The starting design was a nanobody that lay along an exposed strand of its target, a DUF1902 domain-containing protein from an unclassified Afifella. No binder described here was made or tested; all structures and effects on binding are predictions.

Target sequence: MTESSTHSIEITADWDPEARVWVAVSEDVPGLVVEARSVDTLVAEIEALIPQLLRANGHHSDAPAGIEYHLTAHVRSTLSAAA

Starting nanobody: QVQLQESGGGLVMTGGSLRLSCAVSGRTDSVYAMAWFRQAPGKEREFVSGMSWSSGYTYSADSVKDRFTISRDKTKNTVYLQMNSLKPEDTAVYYCAAAKKSRFILLGVESEYDYWGQGTQVTVSS

A model of the two together, with the target as the first chain:
Amino acid sequence: MTESSTHSIEITADWDPEARVWVAVSEDVPGLVVEARSVDTLVAEIEALIPQLLRANGHHSDAPAGIEYHLTAHVRSTLSAAA
Amino acid sequence: QVQLQESGGGLVMTGGSLRLSCAVSGRTDSVYAMAWFRQAPGKEREFVSGMSWSSGYTYSADSVKDRFTISRDKTKNTVYLQMNSLKPEDTAVYYCAAAKKSRFILLGVESEYDYWGQGTQVTVSS
């Protein structure tokens, strides 16, 4: 296999203030939803899923150098302080 | 201990529309995701559309994503499937499914879902 083995997965996480969890999704892995109470846990869950994500996308190449992922986390909040 | 009851199925002409409902009862606080699956005679059950219950993130199969829309009403504990531009190949028994709380889910994977309704028949005639 002479094709590049590096594949970048874009993952976006948003804080859900009602559920009090981070919710991570990816257009590169349709249908994936990961929820975690902290970014550290979110990262751990994503990294545990990487081998499964490789196989789900049909990549059966031996030992790719690795899968790169980008996690972008957003918090949108409104402060009620007198402004 | 989640109970699911589908409704809204029936006979509709090609090009028509239909809205399915799925009432969720029991331990509704344990539901993490909801989905619709369908099974045509002689075929494997296949994913149609699903959503995260808390965040509202949705994902639909490519064959229906421009025509079907999943939605929810948290106050009624109800999930809907709006089906537009129906085709004969959409004829199937449609099942509502729910997944228990989990750290992650692949919305399109049948084995992720723990609770299932009994199904509602949708028939699309030429």
């Amino acid at each position: 296999m002479t094709e590049s083995s590096t594949h970048s997965i874009e993952i976006t996480a948003d804080w859900d203030p009602e559920a009090r969890v981070w919710v991570a999704v990816s257009e590169d892995v349709p249908g994936l939803v990961v929820e975690a109470r902290s970014v550290d846990t979110l990262v751990a869950e994503i990294e545990a899923l990487i081998p499964q994500l490789l196989r789900a996308n049909g990549h059966h190449s031996d030992a790719p150098a690795g899968i790169e992922y980008h996690l972008t986390a957003h918090v949108r909040s409104t402060l009620s302080a007198a402004a | 201990q989640v109970q699911l009851q589908e409704s809204g199925g029936g006979l509709v002409m090609t090009g028509g529309s239909l809205r399915l409902s799925c009432a969720v009862s029991g331990r509704t606080d344990s539901v993490y995701a909801m989905a619709w699956f369908r099974q045509a005679p002689g075929k494997e059950r296949e994913f149609v559309s699903g959503m995260s219950w808390s965040s509202g993130y949705t994902y639909s199969a490519d064959s229906v994503k421009d025509r079907f829309t999943i939605s929810r009403d948290k106050t009624k504990n109800t999930v809907y499937l709006q089906m537009n531009s129906l085709k004969p190949e959409d004829t199937a028994v449609y099942y509502c499914a729910a997944a228990k709380k989990s750290r992650f889910i692949l919305l399109g994977v049948e084995s992720e879902y723990d609770y299932w309704g009994q199904g509602t028949q949708v028939t699309v005639s030429s």

Residues are numbered sequentially along each chain, not by an antibody scheme. In CDR3, the binder's Arg103, Ile105 and Leu107 formed backbone hydrogen bonds with the target's Glu35, Val33 and Gly31, respectively, much as neighbouring strands pair in a sheet. The binder's Phe104 and Leu106 met hydrophobic residues beside that strand. CDR2 covered the target's Val23, Val25 and Val33 and gave hydrogen bonds to Glu35, against which CDR1 also rested. This design was the initial running best, and each mutant was built on, and compared with, the running best of the moment.

## Mutant 1: Ile105Leu/Leu107Gln

Both original binder residues paired with the target's strand and packed against its Val33, with Leu107 also covering Gly31. The double mutation was predicted to be deleterious. No reliable binding pose emerged. Losing a strand-favouring branched residue or putting an amide on a nonpolar surface could each have been responsible.

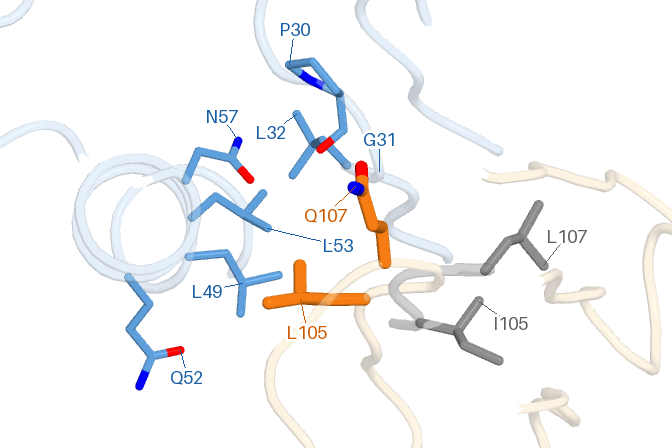
Ile105Leu/Leu107Gln near the target's Gly31, Leu32 and Leu49, with old side chains in gray, new ones in orange and target residues in blue. Dashes in these pictures mark polar contacts in a single prediction; only those that persist from model to model count as bonds in the text.

## Mutant 2: Ser54Asn/Ser55Ile/Ile105Val/Leu107Arg

The same two CDR3 positions changed along with the binder's Ser54, which hydrogen-bonded to the target's Glu35, and Ser55, which touched Val23. This combination was predicted to be strongly deleterious. The binder could not be placed with confidence, so the cause remained open, although arginine seems a poor substitute for a leucine lying on valine.

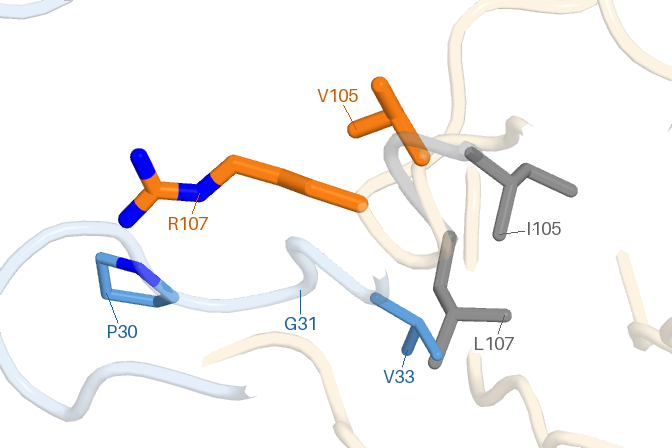
Leu107Arg and Ile105Val, overlaid on the earlier pose, with the target's Pro30, Gly31 and Val33.

## Mutant 3: Ser52Gly/Ser54Leu/Ser55Gly/Leu107Phe

The binder's Ser52 and Ser54 supplied hydrogen bonds to the target's Glu35, while Ser52, Ser55 and Leu107 packed on the surface formed by Val23, Gly31 and Val33. A deleterious effect was predicted, and the pose was uncertain. Removing all three hydroxyls may have deprived the carboxylate of partners, though the larger ring at 107 could also have mattered.

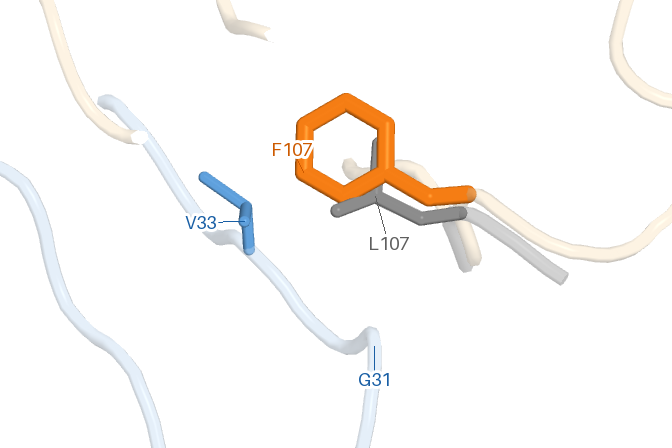
Leu107Phe beside the target's Gly31 and Val33.

## Mutant 4: Tyr57His

The binder's Tyr57 lay across the target's Val25 and Val33. Its replacement was predicted to be neutral and was not retained. Histidine covered the same valines, and the binder's Tyr32 and Ser55 gained hydrogen bonds to Glu35. A smaller flat ring apparently served about as well.

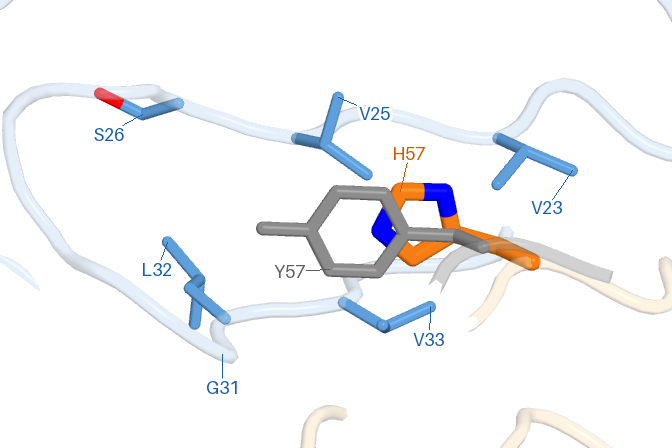
Tyr57His with the target's Val23, Val25 and Val33.

## Mutant 5: Arg103Leu

Besides its backbone bond to the target's Glu35, the binder's Arg103 formed a salt bridge with Glu45. The mutation was predicted to be neutral, and the running best stood. Leucine only grazed Val34, Glu35 and Glu45. The salt bridge therefore seemed to contribute little, as is common for ion pairs that compete with water.

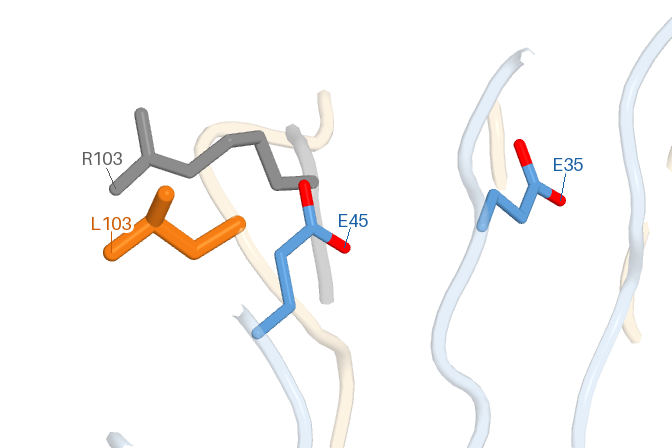
Arg103Leu next to the target's Glu35 and Glu45.

## Mutant 6: Ser54Ile

The binder's Ser54 was one of the hydrogen-bond partners of the target's Glu35. Isoleucine here was predicted to be neutral and was not carried forward. It brushed Asp16, Ala19, Val21 and Glu35, while the binder's Ser55 took up a bond to Glu35, perhaps compensating for the lost hydroxyl.

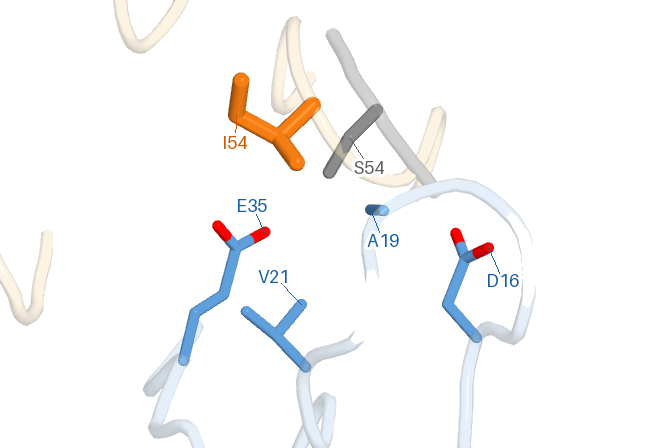
Ser54Ile among the target's Asp16, Ala19, Val21 and Glu35.

## Mutant 7: Ser52Tyr/Tyr57Phe

The binder's Ser52 sat against the target's Val33 and bonded to Glu35, with Tyr57 nearby on Val25 and Val33. Together the mutations were predicted to be strongly deleterious. No dependable pose was obtained. Since position 57 had accepted another ring, crowding by tyrosine at 52 was the likelier, though unproven, cause.

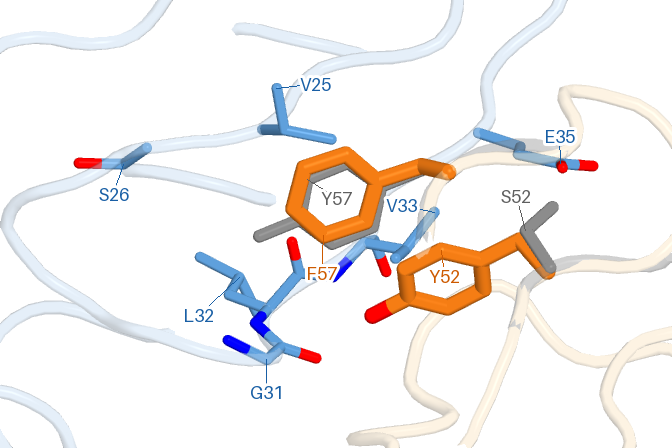
Ser52Tyr/Tyr57Phe, overlaid on the earlier pose, with the target's Val25, Val33 and Glu35.

## Mutant 8: Phe104Trp

The binder's Phe104 packed between the target's strand residue Val34 and helix residue Leu49. Tryptophan was predicted to be strongly beneficial, and this mutant became the running best. The indole kept both contacts and extended to Leu32 and Leu53. It probably filled a hydrophobic groove between strand and helix that phenylalanine had only partly occupied.

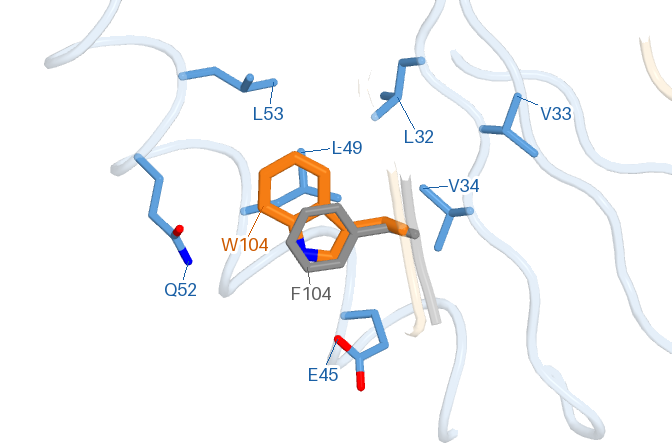
Phe104Trp with the target's Leu32, Val34, Leu49 and Leu53.

## Mutant 9: Tyr57Gly/Tyr59Lys

These two CDR2 tyrosines covered the target's Val25 and Val33 (Tyr57) and its Pro30 and Gly31 (Tyr59). Replacing both was predicted to be strongly deleterious. The complex no longer had a trustworthy pose, plausibly because neither glycine nor lysine could cover this nonpolar surface as the rings had.

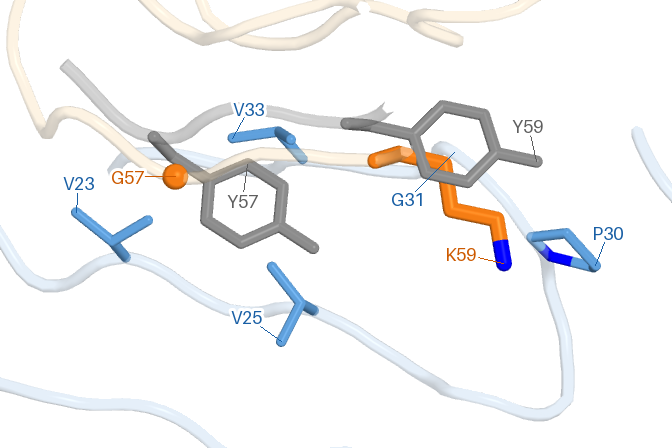
Tyr57Gly/Tyr59Lys with the target's Val25, Pro30, Gly31 and Val33.

## Mutant 10: Ser52Thr/Ser54Arg/Lys101Leu/Arg103Gly

In the running best, the binder's Ser52 bonded to the target's Glu35, Ser54 only skimmed Ala19 and Glu35, and Lys101 made no lasting contact. Arg103 held its backbone bond and salt bridge. The set was predicted to be beneficial, and all four mutations were carried forward.

Thr52 kept the hydrogen bond and packed on Val33 and Glu35. Arg54 reached the backbone of Ala19 and lay against Ala19 and Val21, despite the like charge of the target's Arg37 nearby. Gly103 preserved the backbone bond, and Leu101 stayed off the interface. Closer CDR2 packing may explain the gain, but no single mutation could be credited.

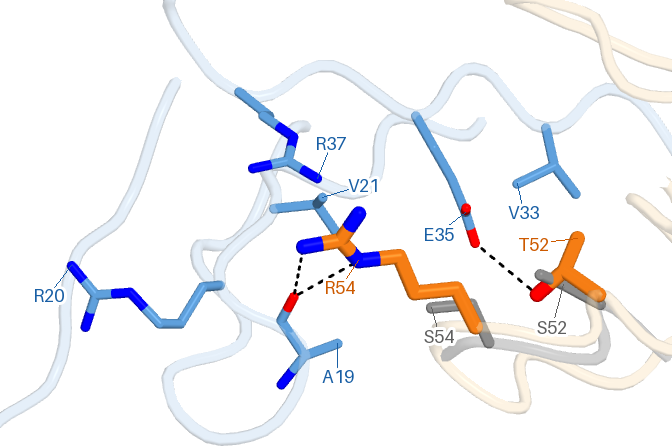
Ser52Thr and Ser54Arg with the target's Ala19, Val21, Val33, Glu35 and Arg37.

## Mutant 11: Thr52Glu/Leu106Met

The binder's Thr52 bonded to the target's Glu35 and packed on Val33, and Leu106 rested on Leu32 and Leu53. The pair was predicted to be strongly deleterious. Met106 kept those leucine contacts and added Val29 and Gly31, but Glu52 brought a negative charge close to Glu35. The binder's Arg54 and Ser55 also lost hydrogen bonds. Repulsion between the carboxylates was the more plausible cause.

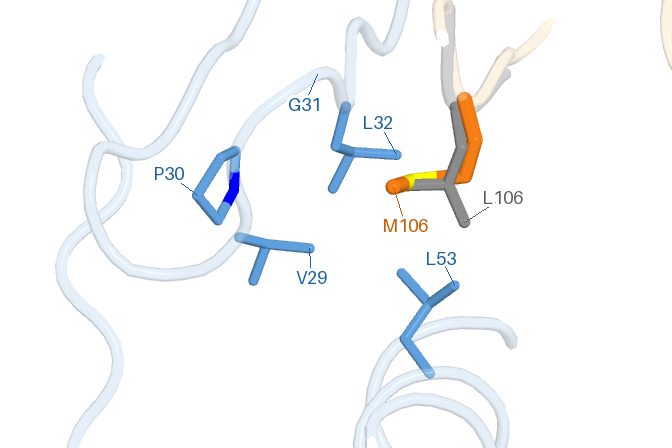
Leu106Met with the target's Val29, Gly31, Leu32 and Leu53.

## Mutant 12: Arg54Tyr/Tyr57Arg/Gly103Arg/Trp104Phe

The binder's Arg54 bonded to the target's Ala19, Tyr57 covered Val25 and Val33, Gly103 paired with Glu35, and Trp104 touched Leu32, Val34, Leu49 and Gln52. The prediction for this mutant was strongly deleterious. Phe104 reached only Val34 and Leu49, Tyr54 merely packed on Ala19, and Arg103 made glancing contacts. Arg57 gained a salt bridge to Asp14 but left Val33, and the binder's Tyr32 and Thr52 lost their bonds to Glu35. Given mutant 8, removing the indole probably accounted for part of the loss.

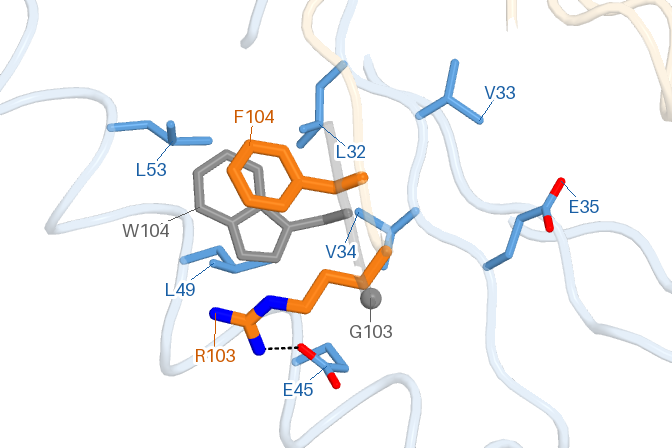
Trp104Phe and Gly103Arg with the target's Leu32, Val34, Glu35, Glu45 and Leu49.

## Mutant 13: Arg54Tyr

The binder's Arg54 packed on the target's Ala19 and Val21 and bonded to the Ala19 backbone. On its own, tyrosine was predicted to be deleterious. It scarcely reached Ala19 and left Val21 uncovered, suggesting that a rigid ring could not settle against this loop as a flexible chain could.

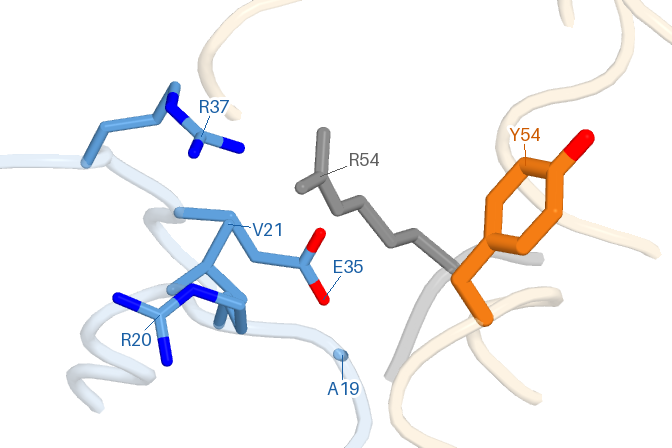
Arg54Tyr near the target's Ala19, Val21 and Arg37.

## Mutant 14: Tyr32Phe/Gly108Asn

In CDR1, Tyr32 packed on the target's Glu35 and hydrogen-bonded to its backbone, whereas Gly108 in CDR3 had no stable contact. The two mutations were predicted to be beneficial and entered the running best. Phe32 kept the packing without the bond, Asn108 lightly touched Pro30 and Gly31, and the binder's Tyr57 gained contact with Val23. These small shifts did not clearly explain the improvement or show which mutation produced it.

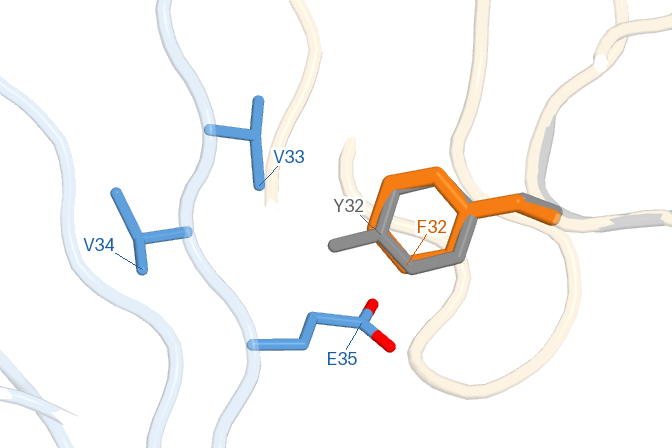
Tyr32Phe with the target's Val33, Val34 and Glu35.

## Mutant 15: Leu107His

The binder's Leu107 paired with the backbone of the target's Gly31 and packed on Val33. This single mutation was predicted to be strongly deleterious. Histidine lost both interactions and made only a faint contact with Pro30, while the binder's Ser55 lost a backbone bond to Glu35. An aliphatic side chain here probably helped hold the strands together, consistent with the losses in the earlier mutants that replaced it.

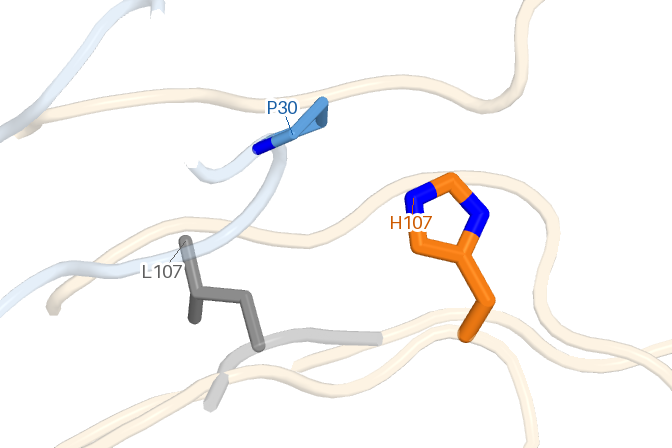
Leu107His and the target's Pro30, with the previous binder overlaid on the new pose.

## Mutant 16: Ser55Thr/Leu106His/Asn108Gly/Glu112Leu

The binder's Ser55 bonded to the target's Glu35 through both backbone and side chain, and Leu106 packed on Leu32 and Leu53. Asn108 was peripheral, and Glu112 had no steady contact. The four changes were predicted to be deleterious.

Thr55 kept one bond to Glu35 and packed on Asp16 and Val23. His106 bonded to the Pro30 backbone but left Leu53, and residues 108 and 112 made no lasting contacts. The binder's Arg54 traded its Ala19 bond for a salt bridge to Glu35, from which Thr52 withdrew. The new polar contacts apparently did not repay the lost packing and hydrogen bonds.

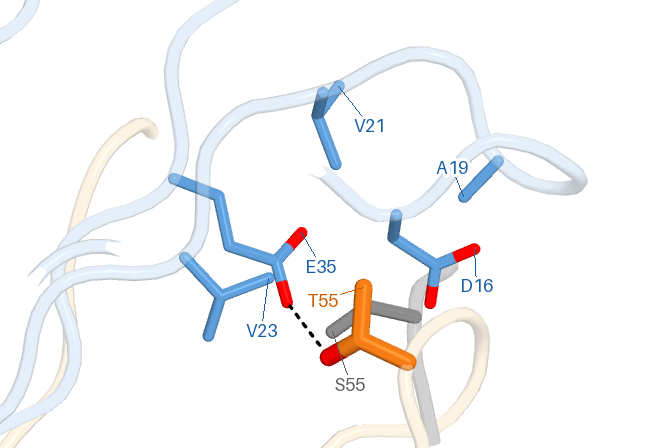
Ser55Thr with the target's Asp16, Val23 and Glu35.

## Mutant 17: Phe32Ser/Ser55Leu/Tyr57Arg/Gly103Gln

The binder's Phe32, Ser55 and Gly103 all engaged the target's Glu35, and Tyr57 spanned Val23, Val25 and Val33. A strongly deleterious effect was predicted. Gln103 kept the backbone bond and touched Glu45, but Ser32 lost contact and Arg57 retained only Val23. Leu55 packed on Ala19, Val21 and Glu35 without hydrogen bonding, and the binder's Thr52 and Arg54 lost their bonds too. Stripping partners from Glu35 and uncovering the valines probably both contributed.

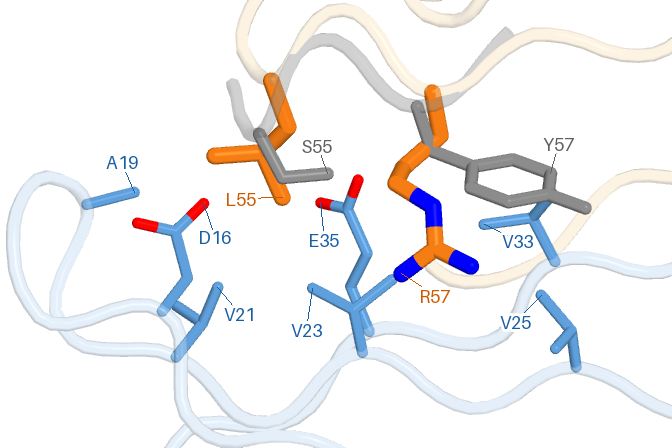
Ser55Leu and Tyr57Arg with the target's Val21, Val23, Val25, Val33 and Glu35.

## Mutant 18: Arg54Leu

The binder's Arg54 bonded to the target's Ala19 backbone and packed on Val21, close to the positive Arg37. Leucine was predicted to be neutral, so arginine stayed. Leu54 packed on Ala19 and Val21, while the binder's Ser55 lost its backbone bond to Glu35. Nonpolar contact and relief from charge repulsion may have balanced the missing hydrogen bonds.

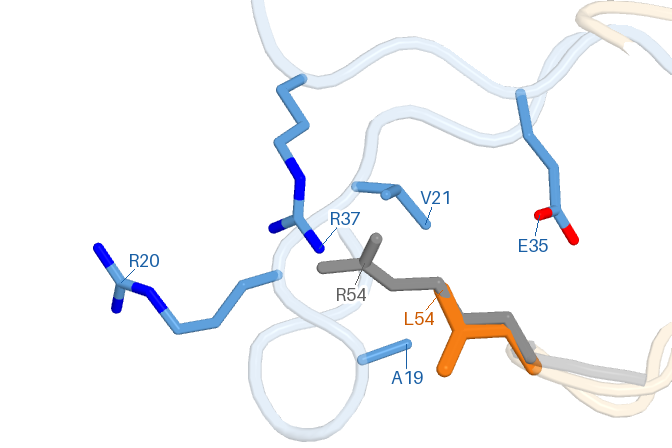
Arg54Leu with the target's Ala19, Val21 and Arg37.

## The resulting design

Mutant 14 was the best overall. It carried Tyr32Phe/Ser52Thr/Ser54Arg/Lys101Leu/Arg103Gly/Phe104Trp/Gly108Asn, had a confidently modelled interface, and was predicted to bind far better than the starting design.

Final sequence: QVQLQESGGGLVMTGGSLRLSCAVSGRTDSVFAMAWFRQAPGKEREFVSGMTWRSGYTYSADSVKDRFTISRDKTKNTVYLQMNSLKPEDTAVYYCAAAKLSGWILLNVESEYDYWGQGTQVTVSS

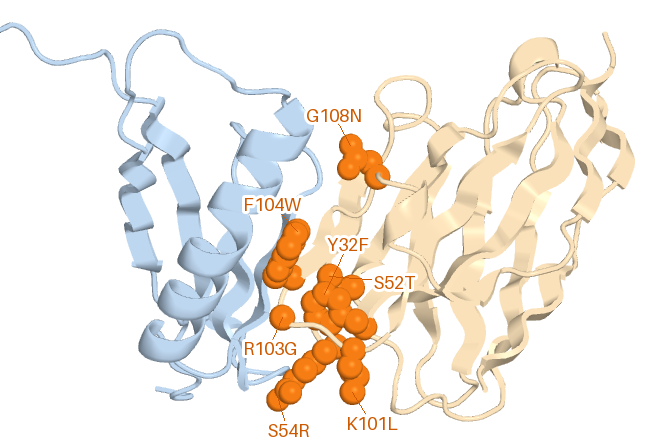
The final complex, with the target in pale blue, the binder in pale orange and side chains that differ from the start as orange spheres.

## What the target wants

The predictions favoured a CDR3 whose backbone at 103, 105 and 107 paired with the target's Glu35, Val33 and Gly31. The clearest gain came from tryptophan at binder position 104, in the groove lined by Leu32, Val34 and Leu49. Leucine was the preferred residue at 107, and isoleucine at 105 and leucine at 106 were retained, though never varied alone. Position 103 did not need its salt bridge.

Around the target's Glu35, the favoured binder had small hydroxyl residues at 52 and 55 and an aromatic ring at 32. Rings at 57 and 59 covered the neighbouring valines and Pro30, and position 54 accepted arginine or leucine better than tyrosine.

The predictions argued against histidine at 107 and phenylalanine in place of Trp104. Less directly, from combined mutations, they disfavoured acidic or bulky residues at 52, loss of the CDR2 rings, and polar contacts gained at the expense of hydrophobic packing.